Researcher: The target is an L-fucosyltransferase from Bdelloidea, possibly a single domain of it. Its site combines helices rich in aromatic residues with neighbouring loops.

Target sequence: MNRSTTTCVGIHIRRGDFLLVRRASSDQYILNAMNHFVSKYHLVRFIIATDDKSYCRKLFNKRNDVIFTPNSFSAAHDLTVLTLCDHLIITVGTFGWWGAFLNNKTGEILTDSKADFSPIDVNCARDAYFPYWFSFLNHTI

The starting minibinder has three helices and 76 residues: GLSEKEERAIRMARNLQPARYLLKRFKKKNKKNKKFQRLIDKLIELLEKYAKTHDPEIFVEAIEYAAAILDFMNEY

Backbone model:
């Protein structure tokens, strides 16, 4: 159900192998990013696509404004969900980045400020990897 | 002014370079896999076509190729 005042914010959270190699986004970043949307928009609902639902259920256990994509969804289904949200919160990783790049709305794309991807070549920088409509949370958390 | 679809297409068309950089990295990690190389090339083609046409069928196809590439790279 989509109402004129309800705001849909998709979140992609990658944790799996990132905990050891690329460092996953912190709880604090995720919660601060969610607070940004709750404080700015009316009736915010979050849709979570993640490789670690156990972690996310613990993180969000006191909330009534979060739902998860079904376990039966493929990567393409989850990516499609992200492209349809009004706004996105993405974490470290490329799947969320593609959901945001292909997002077909004009809302905010909020990105972890430590999302320095490994360079594809030595001349790549943050502004080369992130389009101008991607925003970074001003905190370095 | 421009419609939302046109605004998004212009935005993407002017800013495909970040997507190209990321896709070059994926190709570099998989130089010998000809099928994967073609998937990457096809996605770039689809993104360029979508930026020009706003065709929703091209957009859906681009999502499918992006998802297949990300799944191959274990990037979910």
């Amino acid at each position: 159900m989509n109402r004129s005042t309800t705001t849909c914010v998709g979140i992609h959270i990658r944790r799996g192998d990132f905990l050891l190699v690329r460092r996953a986004s912190s709880d604090q970043y995720i919660l601060n990013a969610m607070n940004h949307f709750v404080s700015k928009y009316h009736l915010v609902r979050f849709i979570i696509a993640t490789d670690d639902k156990s972690y996310c259920r613990k993180l969000f256990n006191k909330r009534n404004d979060v739902i998860f994509t079904p376990n039966s969804f493929s990567a393409a289904h989850d990516l499609t969900v992200l492209t349809l949200c009004d706004h996105l919160i993405i974490t470290v990783g490329t799947f969320g980045w593609w959901g945001a790049f292909l997002n077909n709305k004009t809302g905010e794309i909020l990105t972890d400020s430590k999302a320095d991807f490994s360079p594809i070549d030595v001349n790549c920088a943050r502004d080369a990897y992130f389009p101008y409509w991607f925003s970074f949370l001003n905190h370095t958390i | 002014g421009l419609s939302e679809k046109e605004e998004r297409a212009i935005r993407m068309a002017r800013n495909l370079q970040p997507a190209r950089y990321l896709l070059k990295r994926f190709k570099k990690k998989n130089k010998k896999n000809k099928k994967f190389q073609r998937l990457i090339d096809k996605l770039i083609e689809l993104l360029e076509k979508y930026a020009k046409t706003h065709d929703p069928e091209i957009f859906v196809e681009a999502i499918e190729y992006a998802a297949a590439i990300l799944d191959f790279m274990n990037e979910y």

Modeller: Every structure and change in binding here is computed from modelled interfaces, not measured.

Researcher: The first trial is L70I, in helix 3. How does it fare?

Modeller: It ranks far lower than the start, our initial reference. Leucine rests against target Thr94, Phe95 and Trp98; isoleucine keeps the aromatics but loses Thr94, as does binder Leu22. Branching nearer the backbone probably spoils the fit.

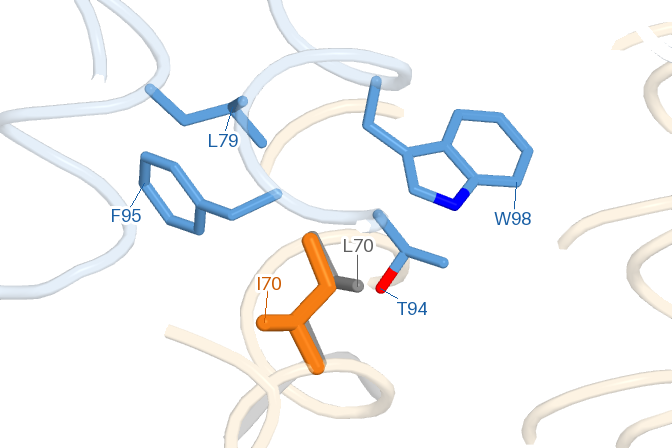
L70I beside target Thr94, Phe95 and Trp98, with the old side chain gray, the new one orange and target residues blue. Throughout, dashed lines are the polar contacts of just the one model drawn; the discussion ignores those that don't recur across predictions.

Researcher: What about L22A/E64R, in helices 1 and 3?

Modeller: The pair ranks lower. Leucine spans target Thr94, Trp97 and Trp98, whereas alanine only grazes Trp98. Binder position 64 has no lasting contact either way. Lost hydrophobic packing is plausible, though neither replacement is isolated.

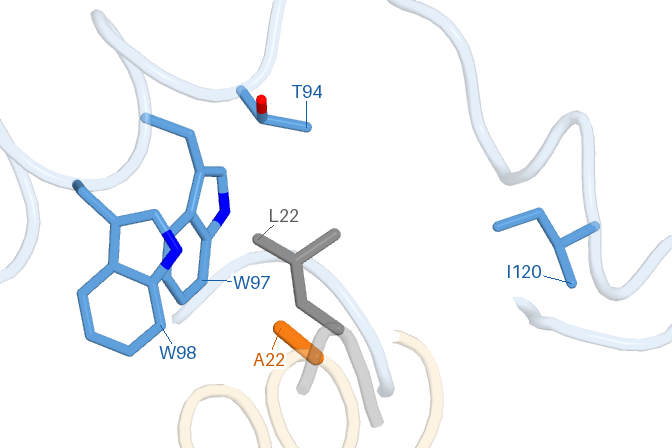
L22A with target Thr94, Trp97 and Trp98.

Researcher: And L43I, in helix 2?

Modeller: It is computed to be strongly unfavorable. Both isomers touch target Trp98, so that contact cannot explain it. Binder Pro18 and Ala19 lose aromatic contacts while others appear, suggesting a wider shift in packing.

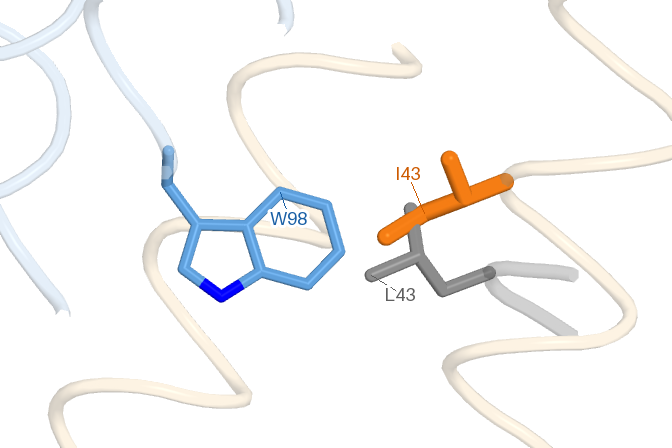
L43I beside target Trp98.

Researcher: What does L22I do?

Modeller: It ranks lower. Isoleucine keeps target Trp97 but exchanges Thr94 and Trp98 for Tyr129, and binder Phe26 also leaves target Thr94. In this design, leucine's shape seems to fit better.

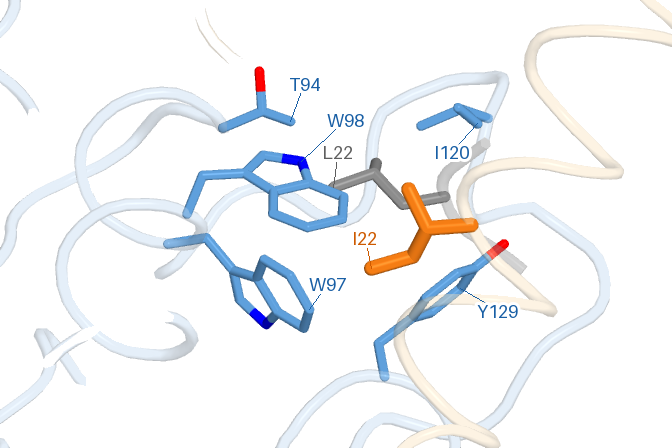
L22I among target Thr94, Trp97, Trp98 and Tyr129.

Researcher: How about R8L/I63M, in helices 1 and 3?

Modeller: That ranks far lower. Leucine cannot make arginine's hydrogen bond to the backbone of target Asn104, and methionine moves the position 63 contact from target Leu79 to Thr80 and Thr83. Either could be responsible.

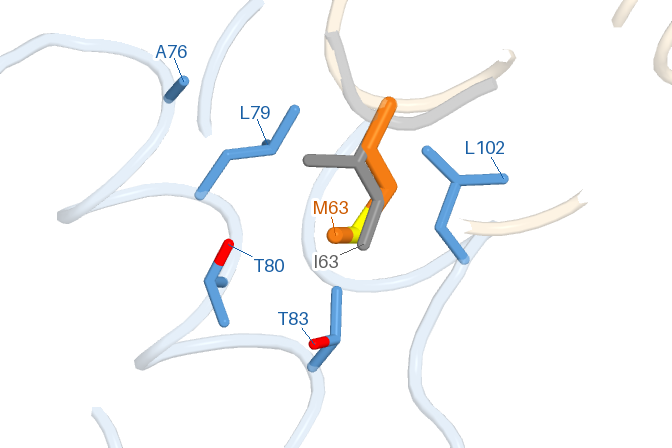
I63M near target Leu79, Thr80 and Thr83.

Researcher: And N15G, in helix 1?

Modeller: It ranks higher and becomes the reference. Asparagine lies against target Tyr132 and Trp133; glycine just brushes Phe101 and Trp133. Binder Glu4, Glu7 and Arg11 now engage target Thr106, although some packing farther along is lost. Glycine usually destabilizes helices, but removing the side chain may let this one settle against the target loop.

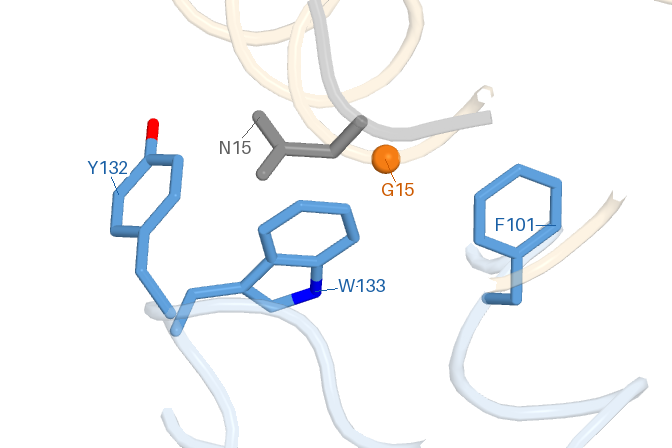
N15G with target Phe101, Tyr132 and Trp133.

Researcher: What happens with Y76E, at the binder's tail?

Modeller: It is computed to be unfavorable. Tyrosine nestles among target His12, Thr50, Asp51, Asp78 and Phe95, hydrogen bonding to Asp78 and the Thr50 backbone. Glutamate gives these up and approaches target Asp17, where like charges probably repel.

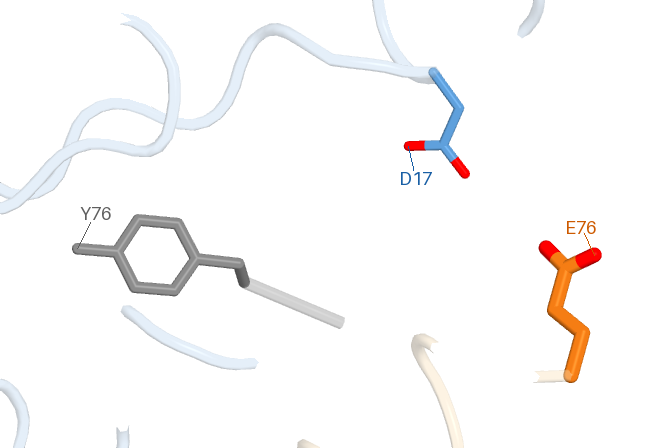
Y76E near target Asp17, with the old binder superimposed on the new pose.

Researcher: Next is I10V/F59H, in helices 1 and 3.

Modeller: This ranks higher, so both join N15G in the reference. Valine sits against target Tyr132, which isoleucine hardly reached. Phenylalanine touched target Leu102 and Asn104; histidine keeps Asn104 and hydrogen bonds to the Leu102 backbone. A polar ring may suit that helix end, but the credit cannot be divided.

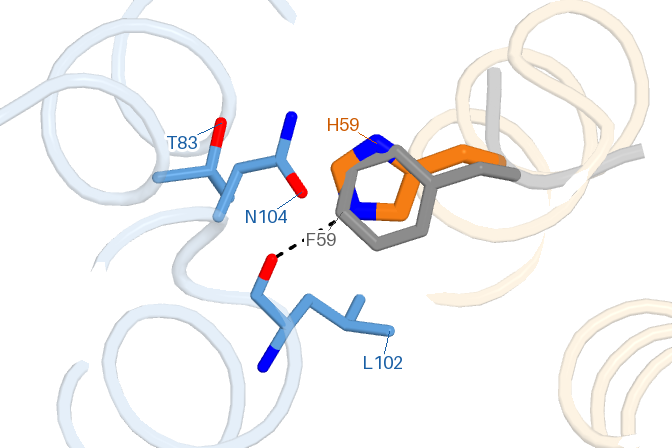
F59H beside target Leu102 and Asn104.

Researcher: What of L16R/L47V, in helices 1 and 2?

Modeller: It ranks far lower. Binder Leu47 met target Trp98 and Phe101, and binder Leu16 skimmed the latter. The variant cannot be placed reliably, so its contacts are unknown. Added charge or lost bulk could disturb this hydrophobic region.

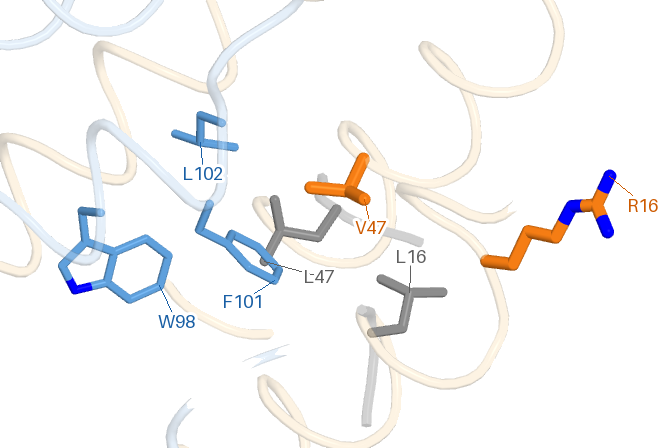
L16R/L47V with target Trp98, Phe101 and Leu102.

Researcher: And L23V/E75Q, in helix 1 and the tail?

Modeller: Together they rank lower. Valine still reaches target Trp98, and glutamine retains the hydrogen bond to target Thr94. A backbone hydrogen bond with target Arg14 passes from binder Tyr76 to Gln75, and binder Arg25 loses packing against target Tyr129. No clear cause emerges.

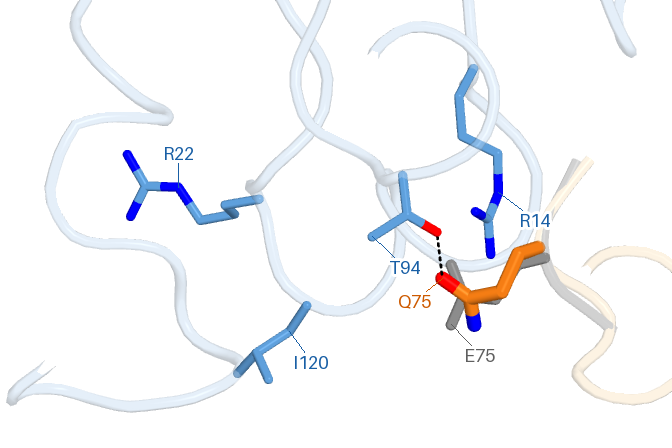
E75Q near target Arg14 and Thr94.

Researcher: How does M12F, in helix 1, compare?

Modeller: It ranks about level, and the reference stays. Both side chains contact target Phe101, which apparently accepts a flexible or an aromatic hydrophobic partner.

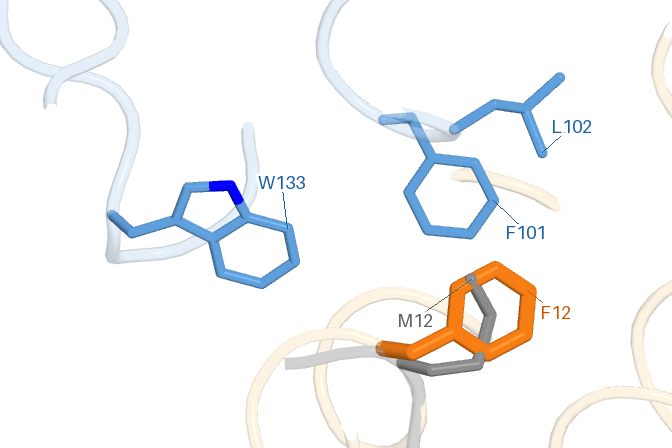
M12F beside target Phe101, Leu102 and Trp133.

Researcher: What about A13R/L22I, both in helix 1?

Modeller: The ranking is essentially unchanged, so neither is kept. Position 13 makes no stable target contact before or after. Isoleucine holds target Trp97 but loses Trp98, Phe117 and Tyr129. Binder Ala19 gains both tryptophans, perhaps compensating.

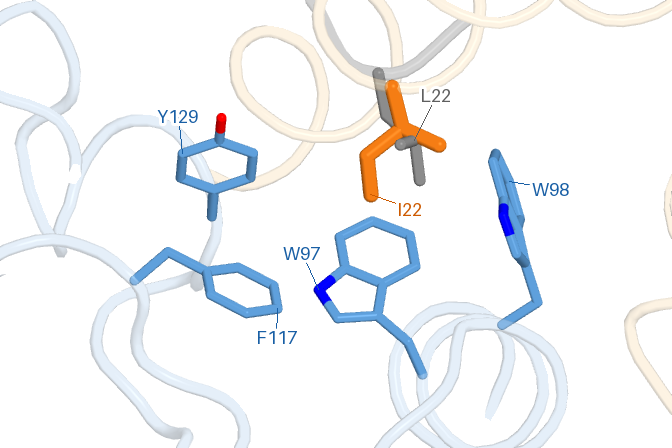
L22I with target Trp97, Trp98, Phe117 and Tyr129.

Researcher: And M12F/L22I together?

Modeller: They rank about even with the reference, which stands. Phenylalanine maintains the target Phe101 contact, isoleucine retains Trp97 and Tyr129, and binder Ala19 again reaches the tryptophans. The cost of L22I seems to depend on the surrounding sequence.

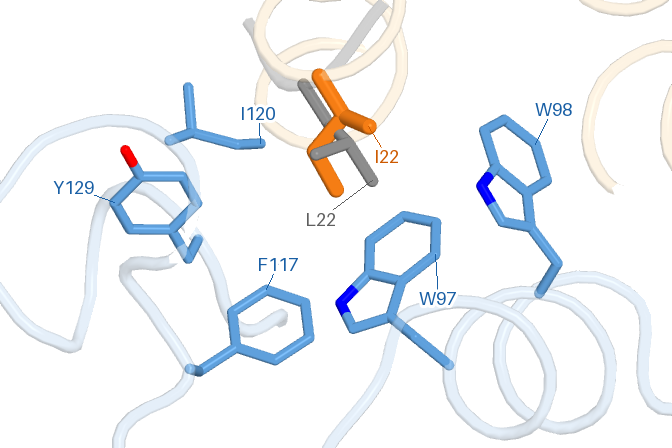
L22I amid target Trp97, Trp98, Phe117, Ile120 and Tyr129.

Researcher: What does Y21N do in helix 1?

Modeller: It is computed to be neutral and is not adopted. Tyrosine leans on target Ala128 and Tyr129; asparagine keeps Tyr129 and hydrogen bonds to the Ala128 backbone, possibly an even trade.

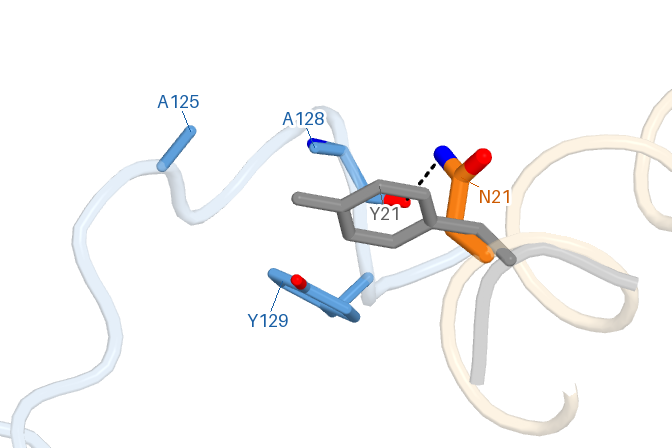
Y21N near target Ala128 and Tyr129.

Researcher: And P18F/F26L, along the same helix?

Modeller: The rank hardly moves, and the reference holds. At position 18, phenylalanine adds target Ala128 and Phe130 to proline's partners, Tyr129 and Pro131. Position 26 switches from target Thr94 to Ile120. Binder Tyr21 and Arg25 lose some packing, which may offset the gains.

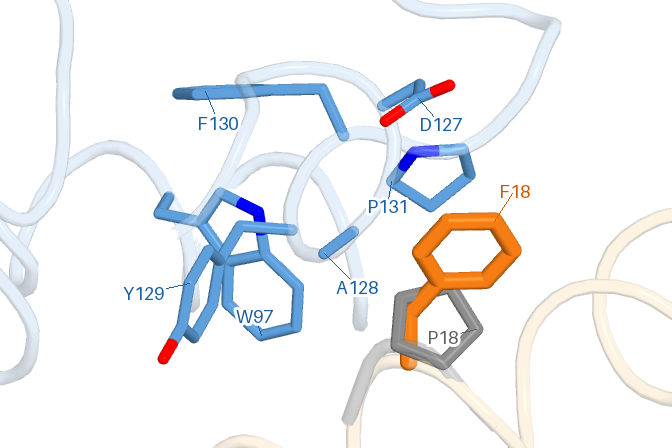
P18F with target Ala128, Tyr129, Phe130 and Pro131.

Researcher: How about E4L/E75N, at opposite ends of the binder?

Modeller: It ranks about the same and is not carried forward. Leucine touches target Thr106 as glutamate did, and asparagine preserves the hydrogen bond to target Thr94. Neither negative charge appears essential in this pairing.

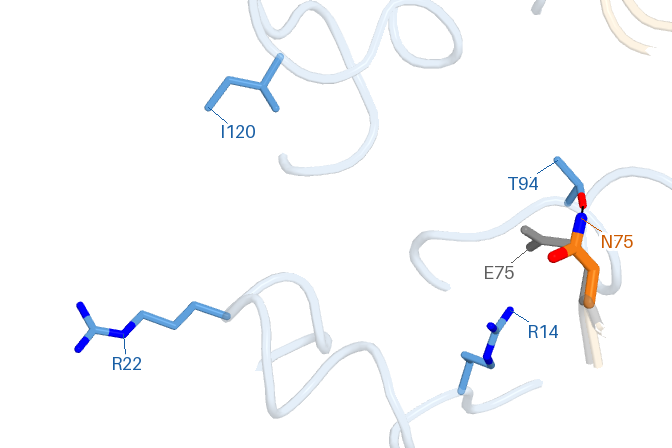
E75N beside target Arg14 and Thr94.

Researcher: Which design is best overall?

Modeller: The one carrying I10V/N15G/F59H, which ranks far higher than the start and has a confidently predicted interface.

Its sequence: GLSEKEERAVRMARGLQPARYLLKRFKKKNKKNKKFQRLIDKLIELLEKYAKTHDPEIHVEAIEYAAAILDFMNEY

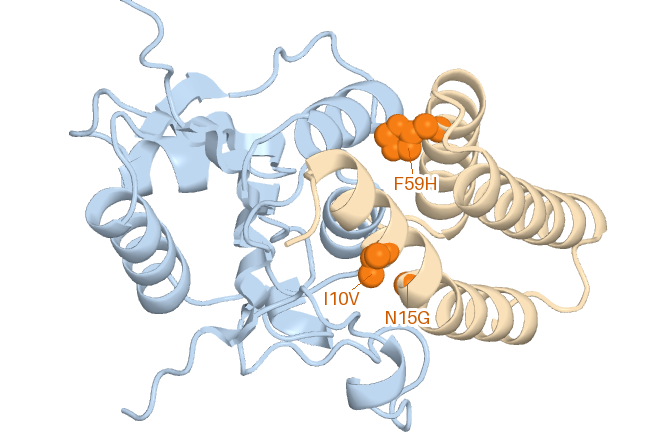
The whole final complex, with the target pale blue, the binder pale orange and the I10V/N15G/F59H replacements as orange spheres.

Researcher: So what does this target want from a binder?

Modeller: The predictions favor hydrophobic cover around target Trp98, supplied by binder leucines 22, 23, 43, 47 and 70. They also favor binder Tyr76, whose ring packs while it hydrogen bonds to target Thr50 and Asp78, and glycine at position 15. Binder Val10 and His59 are favored as a pair, meeting target Tyr132 and the Leu102 backbone. Binder position 12 accepts another large hydrophobic residue, and 21 a smaller polar one.

They disfavor isoleucine at binder positions 43 and 70, and sometimes at 22, as well as glutamate at 76. The pairs L22A/E64R, R8L/I63M, L16R/L47V and L23V/E75Q are also disfavored. Around the target's tryptophans, the predictions favor the right side-chain shape as well as hydrophobicity.